Engineer: The target is phosphoglycerate kinase from Bacteroidota, possibly just one domain of it.

Target sequence: MKTLQDFNLAGQAVLIRVDFNVPLNDQKQVTDPNRIIAAKPTIDAVIAAKGKVILMSHLGRPDGAIDPDFSLGHIKDAVADVLGVPVAFASDCVGPLAQAAVEALPEGGVLLLENLRFHAG

Starting minibinder: RLRRVKGNPDEGVKAILIFVFENPDDEDEADEVIFLVRRDKETGEFNLDLVDNEDSEEKYLRISEEDFEEAVRVIESLFGIKIDEEFSLQ

Predicted starting complex, target first:
Amino acid sequence: MKTLQDFNLAGQAVLIRVDFNVPLNDQKQVTDPNRIIAAKPTIDAVIAAKGKVILMSHLGRPDGAIDPDFSLGHIKDAVADVLGVPVAFASDCVGPLAQAAVEALPEGGVLLLENLRFHAG
Amino acid sequence: RLRRVKGNPDEGVKAILIFVFENPDDEDEADEVIFLVRRDKETGEFNLDLVDNEDSEEKYLRISEEDFEEAVRVIESLFGIKIDEEFSLQ
């Protein structure tokens, strides 16, 4: 049986599709971080192995358009608090902004990409 | 047709893709499905190779076609590659 520990992750780009569709209050603060906490063991394992963590998620149902109310930028600080490490944020999940953010990501770093659902599938 | 990891697991790896799910039997654990994005040495094409473990096929079926296509699109954009589509839902 193979696990993440069976692979050399050092310096490797590791894209993790997580379910960070978390509840927000009217001030866009996370009110229940449980879905973030559930992903922490997987993310921690990649960090410990010096991999580059690239997080992908949706939030709400923005139907392929940019909707600032559903930007994952609102949850970046909650993700960092749960993980106990800095989290970078890219304001797009594809294209040159995302590419530049990935290129800047150090070993053991964590990057959160913008909401996948801002792009029509 | 699902591709499985064979040979040297470090060969040609461009990226690793992990889907994380809630574990229905233990709220404190998550289930994972792991793919390697690897360049086939003979064809030059990039493929997703499922990391085989005890529950991989059952967990793989939990990934919606939409979620899989979204992840592939991100990877193709981030790394300027084209992934050969071998994924087919049921």

Analyst: The structures and binding effects that follow may be plausible, but all are computed and none is measured.

Engineer: What happens with the binder swaps Val5Phe + Ala15Ile + Leu17His + Leu78Asn?

Analyst: Predicted affinity is far lower, and the binder docks differently. Leu17, on its first strand, rests against target Leu15, but histidine finds no lasting partner. Leu78, on its second helix, gives up packing against target Ala98, Gln99 and Val102 as asparagine hydrogen-bonds to the backbone of target Cys93 and Gln99. Positions 5 and 15 lose only faint contacts. Putting polar groups on hydrophobic surfaces is the likely cost, so the starting design remains the incumbent.

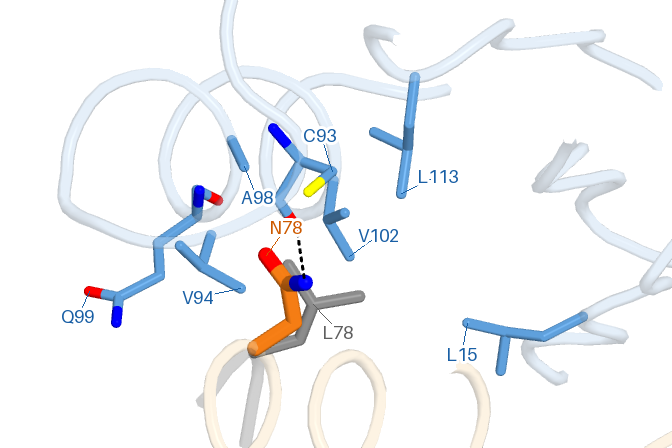
Leu78Asn near target Cys93, Ala98, Gln99 and Val102, with the old side chain gray, the new one orange and target residues blue. Dashes in these pictures mark polar contacts in a single prediction; the discussion ignores those that don't recur across predictions.

Engineer: How about Asp10Asn + Glu69Lys?

Analyst: Predicted affinity is essentially unchanged. Loop residue 10 only grazes target Asn8, and as asparagine also Phe7. Position 69 stays clear of the target, which may be why reversing its charge matters little.

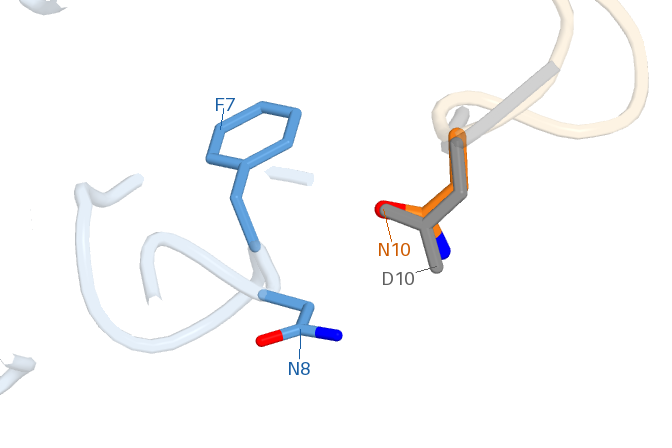
Asp10Asn beside target Phe7 and Asn8.

Engineer: And Lys14Arg + Val51Leu?

Analyst: This candidate is expected to bind about as well as the incumbent. Position 14 loses its backbone hydrogen bond to target Gln12. On the third strand, leucine at 51 keeps target Lys2 but trades Phe7 for Thr3.

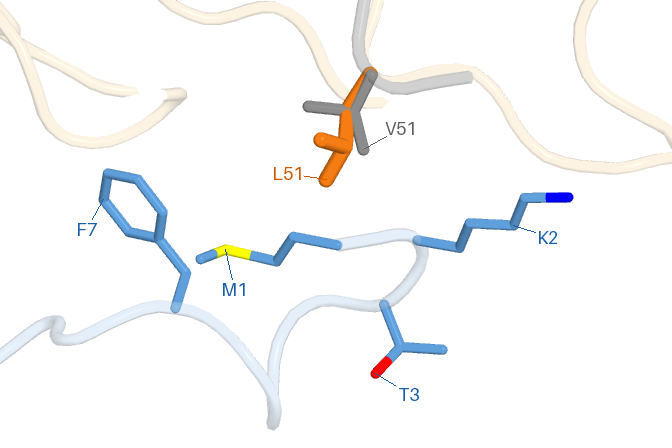
Val51Leu with target Met1, Lys2, Thr3 and Phe7.

Engineer: What does Asp52Ala + Leu78Ile do?

Analyst: It is predicted to leave binding much as it is. Asp52 only brushes target Lys2, so alanine has little to lose. Isoleucine at 78 lets go of target Gln99 but still covers Ala98 and Val102, apparently preserving the hydrophobic contact that counts.

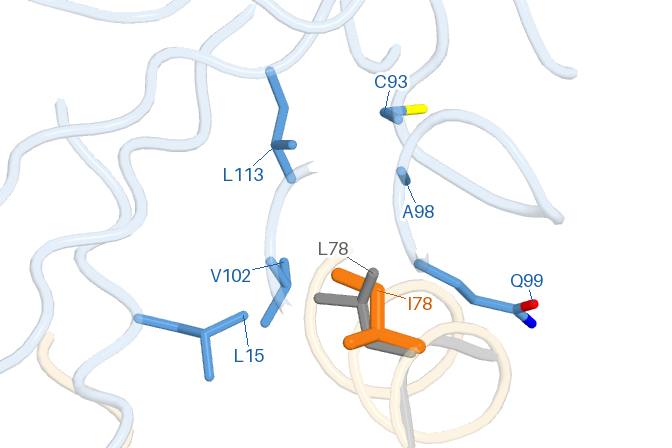
Leu78Ile facing target Ala98, Gln99 and Val102.

Engineer: Where does Leu61Lys + Glu86Asp land?

Analyst: Predicted affinity holds steady. Neither position, on the first helix and in a loop respectively, engages the target before or after.

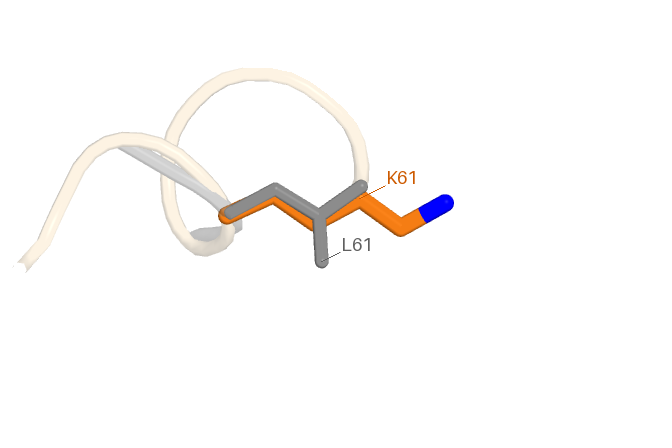
Leu61Lys, with no target residue near enough to draw.

Engineer: What about Asp52Glu + Glu54Pro?

Analyst: No real change in binding is predicted. In this loop, glutamate at 52 skims target Lys2 as aspartate does, and proline at 54 keeps the contact with target Met1, which seems not to need a charge. Binder Val51 slips off target Lys2 without evident cost.

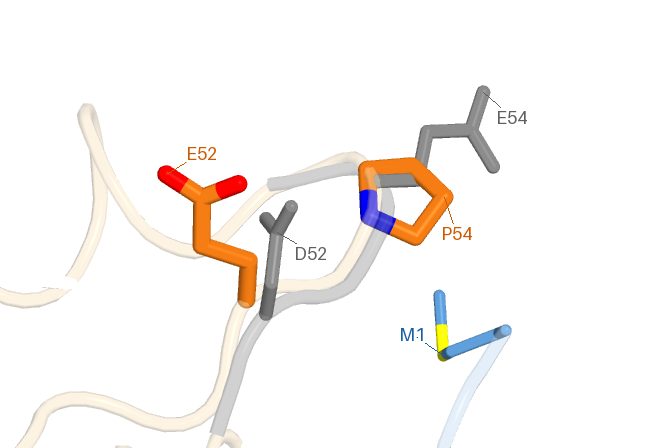
Glu54Pro + Asp52Glu next to target Met1.

Engineer: How does Leu36Ile + Glu70Leu + Arg73Asp + Val74Ile fare?

Analyst: It is expected to be neither a stronger nor a weaker binder. Ile36, on the second strand, retains target Phe7. On the second helix, Leu70 keeps target Leu116, but the salt bridges from binder positions 70 and 67 to target Arg117 disappear, and Asp73 loosens the contact with target Gly121. Ile74 reaches beyond target Met56 to Cys93 and Val94, so added packing may offset the lost charge pairs.

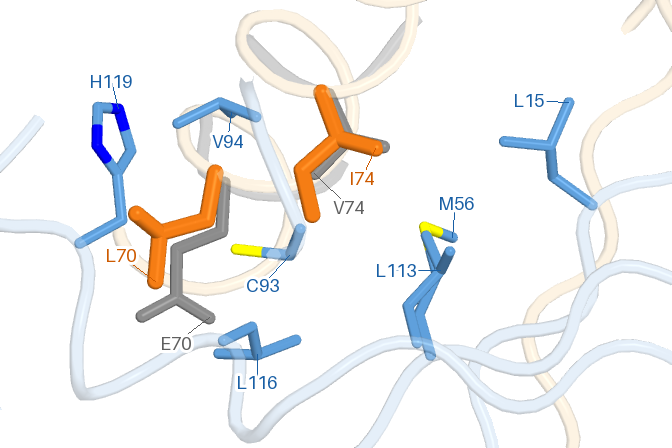
Val74Ile + Glu70Leu near target Met56, Cys93, Val94 and Leu116.

Engineer: And Asp10Glu + Glu22Leu + Glu32Tyr + Asp67Ile?

Analyst: Predicted affinity stays about level. Leu22 removes a negative charge near target Asp19, while Tyr32 forfeits a hydrogen bond to target Thr42. Ile67 leans on target Arg17 in place of salt bridges to Arg17 and Arg117, and position 10 stays peripheral. Relief from repulsion might balance the losses, or those polar contacts may contribute little.

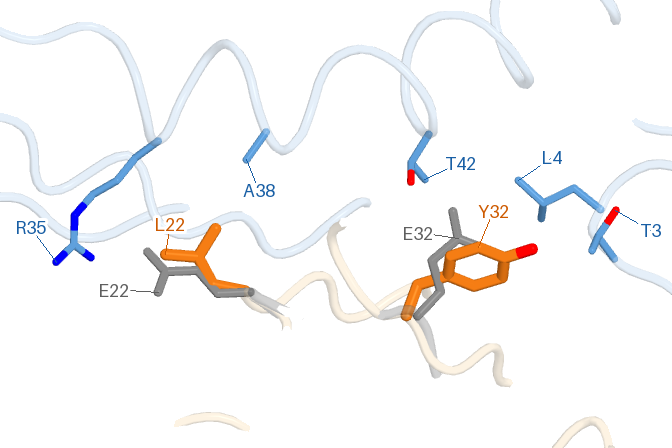
Glu32Tyr + Glu22Leu near target Thr3, Leu4, Ala38 and Thr42.

Engineer: What comes of Leu17Glu + Leu36Phe?

Analyst: The pair is predicted to impair binding severely. Glu17 abandons target Leu15, while Phe36 spreads from target Phe7 to Leu9, Gln12 and Val14. The binder moves: its Ile16 loses a backbone pairing with target Ala13, and its second strand pairs with target Leu15 and Arg17. A charge on a hydrophobic surface could cause this, though the bulkier ring may contribute.

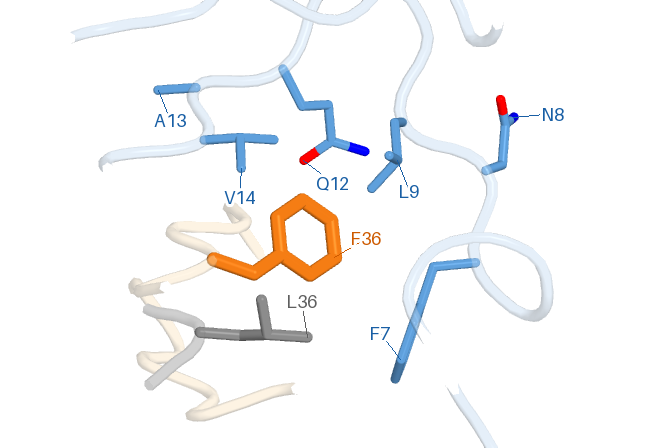
Leu36Phe near target Phe7, Leu9, Gln12 and Val14, with the old binder laid onto the new pose.

Engineer: What about Val5Glu + Val13Asn?

Analyst: Predicted affinity hardly moves. Both are loop positions at the fringe of the interface. Glu5 drops a faint contact with target Lys2, and Asn13 gains a backbone hydrogen bond to target Gln12, with no apparent benefit.

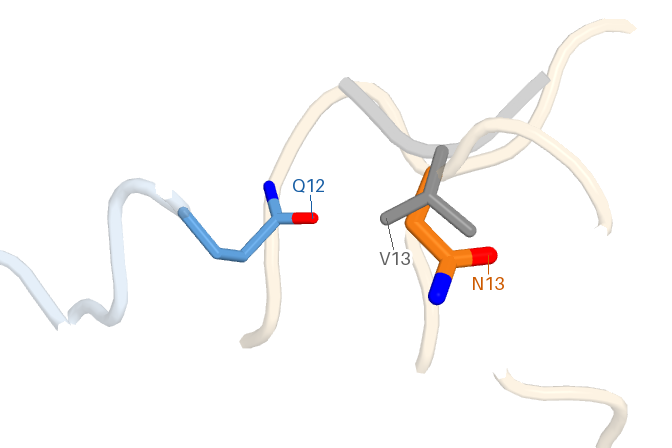
Val13Asn beside target Gln12.

Engineer: How does Leu17Phe + Ile18Phe + Ala30Leu + Leu78Ile compare?

Analyst: It is expected to bind on a par with the incumbent. Phe17 switches from target Leu15 to Met56, another nonpolar partner. Phe18 preserves the backbone pairing with target Leu15 and Arg17 and the packing against Leu4, Val14, Ile16 and Thr42. Leu30 picks up target Ala38 and Ala39, while binder Val20 loses target Ala39 and Thr42, and Ile78 holds only target Val102. Gains and losses seem to cancel.

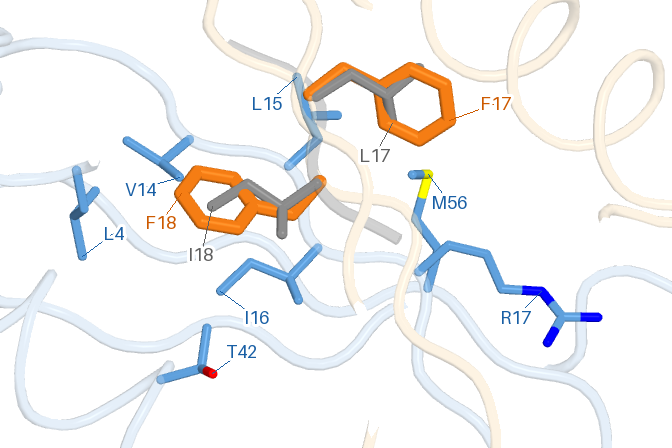
Ile18Phe + Leu17Phe among target Leu4, Val14, Leu15, Ile16, Thr42 and Met56.

Engineer: And Asp10Asn + Ser56Ala + Glu66Arg + Ile75Val?

Analyst: This candidate is expected to be a stronger binder and becomes the incumbent, carrying all four swaps forward. Asn10 now hydrogen-bonds to the backbone of target Asn8, although the same swap brought no gain alongside Glu69Lys. Val75 keeps target Leu15, and Ala56 stays off the interface. On the second helix, Arg66 replaces a salt bridge to target Arg117 with packing between like charges. Arginines can stack, but the contacts do not clearly explain the gain.

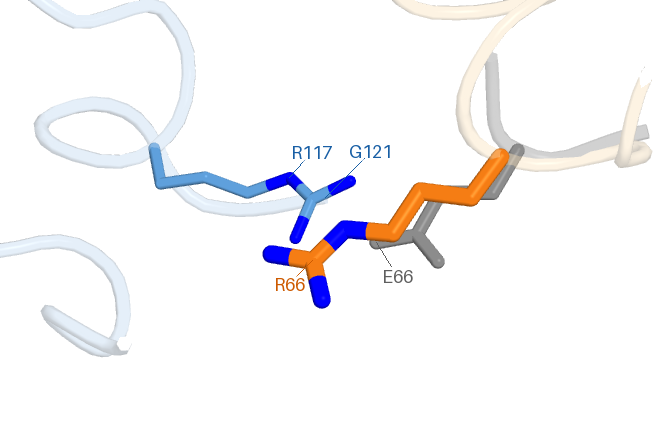
Glu66Arg near target Arg117 and Gly121.

Engineer: What happens with Lys14Leu + Leu17Asn + Glu22Lys + Glu32Ile?

Analyst: Predicted affinity is much lower than the new incumbent's. Asn17 only skims target Leu15 and Met56, and binder Val75 also comes off target Leu15. Hydrogen bonds go from position 14 to target Gln12 and from 32 to target Thr42, while Lys22 finds no partner. Earlier candidates tolerate losing each of those bonds, which points toward position 17.

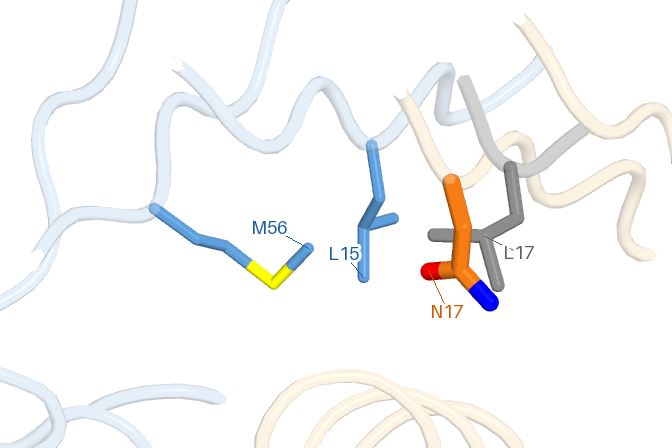
Leu17Asn beside target Leu15 and Met56.

Engineer: How about Leu17Ser + Asn53Met?

Analyst: A far weaker binder is expected. Ser17 loses target Leu15, and loop residue 53 leaves target Met1 for Leu4 and Thr42. The binder settles in a new position, with its Pro9 off target Phe7 and its Lys14 and Ile16 off target Gln12. A small polar residue at 17 probably anchors the strand poorly, though methionine could also favor the move.

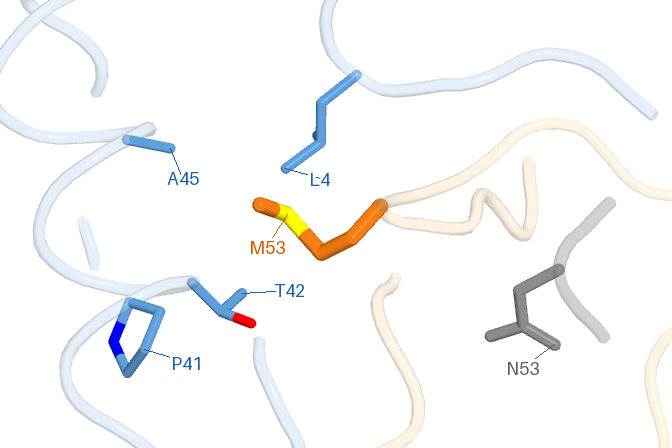
Asn53Met near target Leu4, Pro41, Thr42 and Ala45, with the old binder laid onto the new pose.

Engineer: What does Phe21Met + Asn53Thr do?

Analyst: It is predicted to improve binding, so both swaps join the incumbent. Position 21, on the first strand, makes no lasting target contact either way. Thr53 trades packing against target Met1 for light contact with Met1, Lys2 and Thr3, and neighboring binder Asp52 gains a backbone pairing with target Lys2. Binder Asn10 also nestles against target Asn8, and binder Glu70 forms a salt bridge with target Arg17. The benefit may be indirect, and neither swap can be singled out.

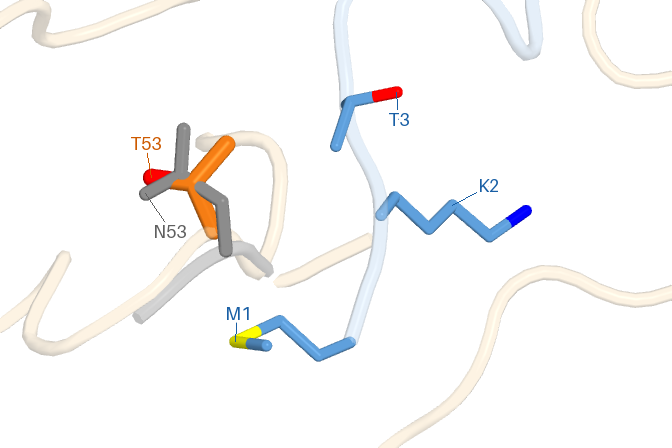
Asn53Thr alongside target Met1, Lys2 and Thr3.

Engineer: And Ile18Tyr + Glu54Phe + Asp67Gln + Ser77Leu?

Analyst: Predicted affinity is lower. Tyr18 keeps isoleucine's contacts but brings a hydroxyl into a largely nonpolar site. Phe54 loses target Met1, and Gln67 gives up the salt bridges to target Arg17 and Arg117. Leu77, on the second helix, cannot make serine's hydrogen bond to the backbone of target Gly95. The bonds from binder Asp52 to target Lys2 and binder Lys14 to target Gln12 also vanish, so the cost may be cumulative.

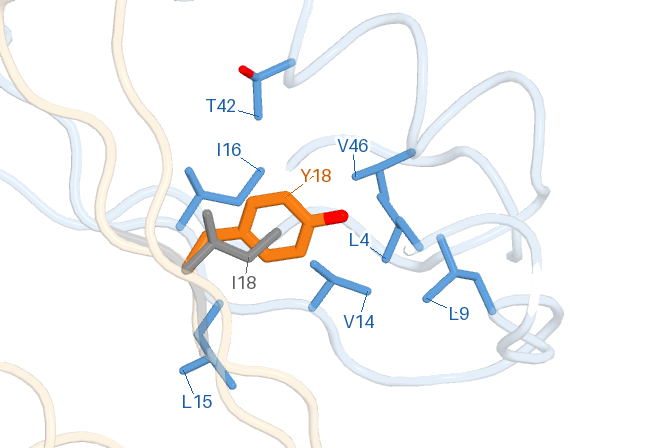
Ile18Tyr among target Leu4, Val14, Ile16 and Thr42.

Engineer: Where does Lys14Asp + Val74Met land?

Analyst: It is expected to be a weaker binder. Asp14 loses the backbone hydrogen bond to target Gln12. Met74 extends from target Met56 to Cys93, Val94 and Leu116, but its helix neighbors lose ground: Glu70 releases target Leu116, Ser77 target Gly95, and Leu78 target Gln99. The long side chain may crowd the helix, though aspartate, a poor strand former, could share the blame.

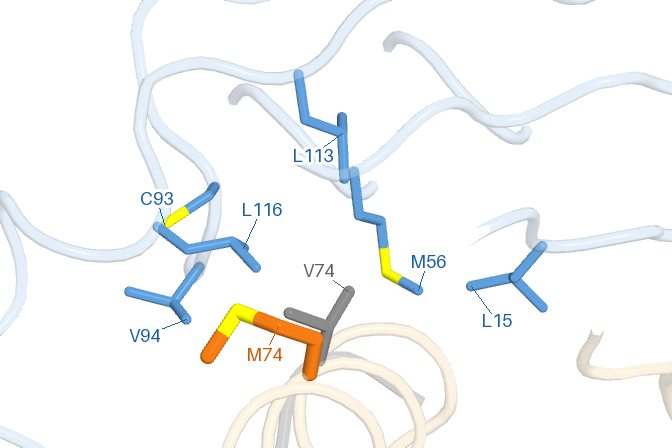
Val74Met near target Met56, Cys93, Val94 and Leu116.

Engineer: What about Leu17Phe + Val20Ile?

Analyst: These swaps are predicted to impair binding. Phe17 again leaves target Leu15 for Met56. Ile20 keeps the backbone pairing with target Arg17 and the packing against Ala39 and Thr42, and adds Ile16. The contacts offer no clear cause, and since Phe17 also appears in a neutral candidate, its cost, if any, may depend on its neighbors.

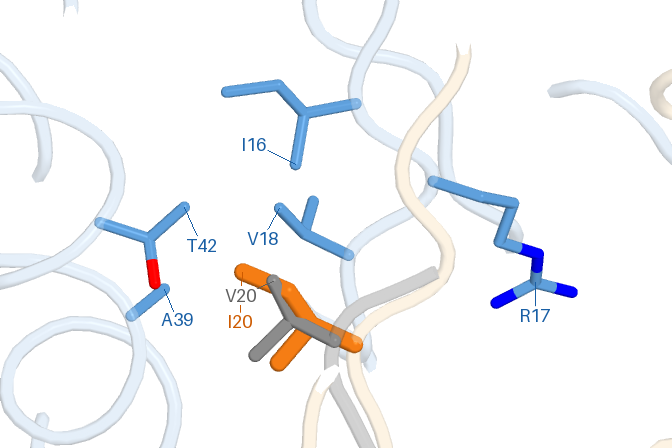
Val20Ile near target Ile16, Arg17, Ala39 and Thr42.

Engineer: Which design comes out best overall?

Analyst: The incumbent carrying Asp10Asn + Phe21Met + Asn53Thr + Ser56Ala + Glu66Arg + Ile75Val. Its interface is modelled with confidence, and its predicted affinity is higher than the starting design's.

Final sequence: RLRRVKGNPNEGVKAILIFVMENPDDEDEADEVIFLVRRDKETGEFNLDLVDTEDAEEKYLRISERDFEEAVRVVESLFGIKIDEEFSLQ

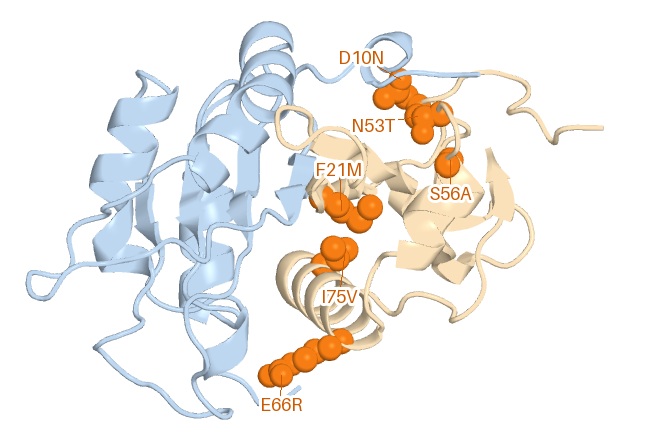
The whole final complex, with the target pale blue, the binder pale orange and side chains that differ from the start as orange spheres.

Engineer: What does this target want from a binder?

Analyst: The predictions favor a strand whose backbone, at binder Ile16, Ile18 and Val20, pairs with target Ala13, Leu15 and Arg17, flanked by hydrophobic side chains. Binder Ile18 covers target Leu4, Val14 and Ile16, and phenylalanine also appears to fit there. Leucine at 17 meets target Leu15. Every candidate with a polar or charged residue at 17 is predicted to bind far more weakly, although each carries other swaps too.

The binder's second helix supplies more nonpolar cover: valine or isoleucine at 74 for target Met56, Val75 and Phe79 for target Leu15, and leucine or isoleucine at 78 for target Val102. Binder Ser77 adds a hydrogen bond to target Gly95, while Asp67 and Glu70 complement target Arg17 and Arg117, though those salt bridges look replaceable by packing. At the edge, the best design has binder Pro9, Leu36 and Val51 against target Phe7, and loop hydrogen bonds to the backbone of target Lys2 and Asn8.

Above all, the predictions favor avoiding polar residues at binder position 17. More tentatively, they argue against asparagine at 78, tyrosine at 18 and methionine at 74, where extra contact may come at its neighbors' expense.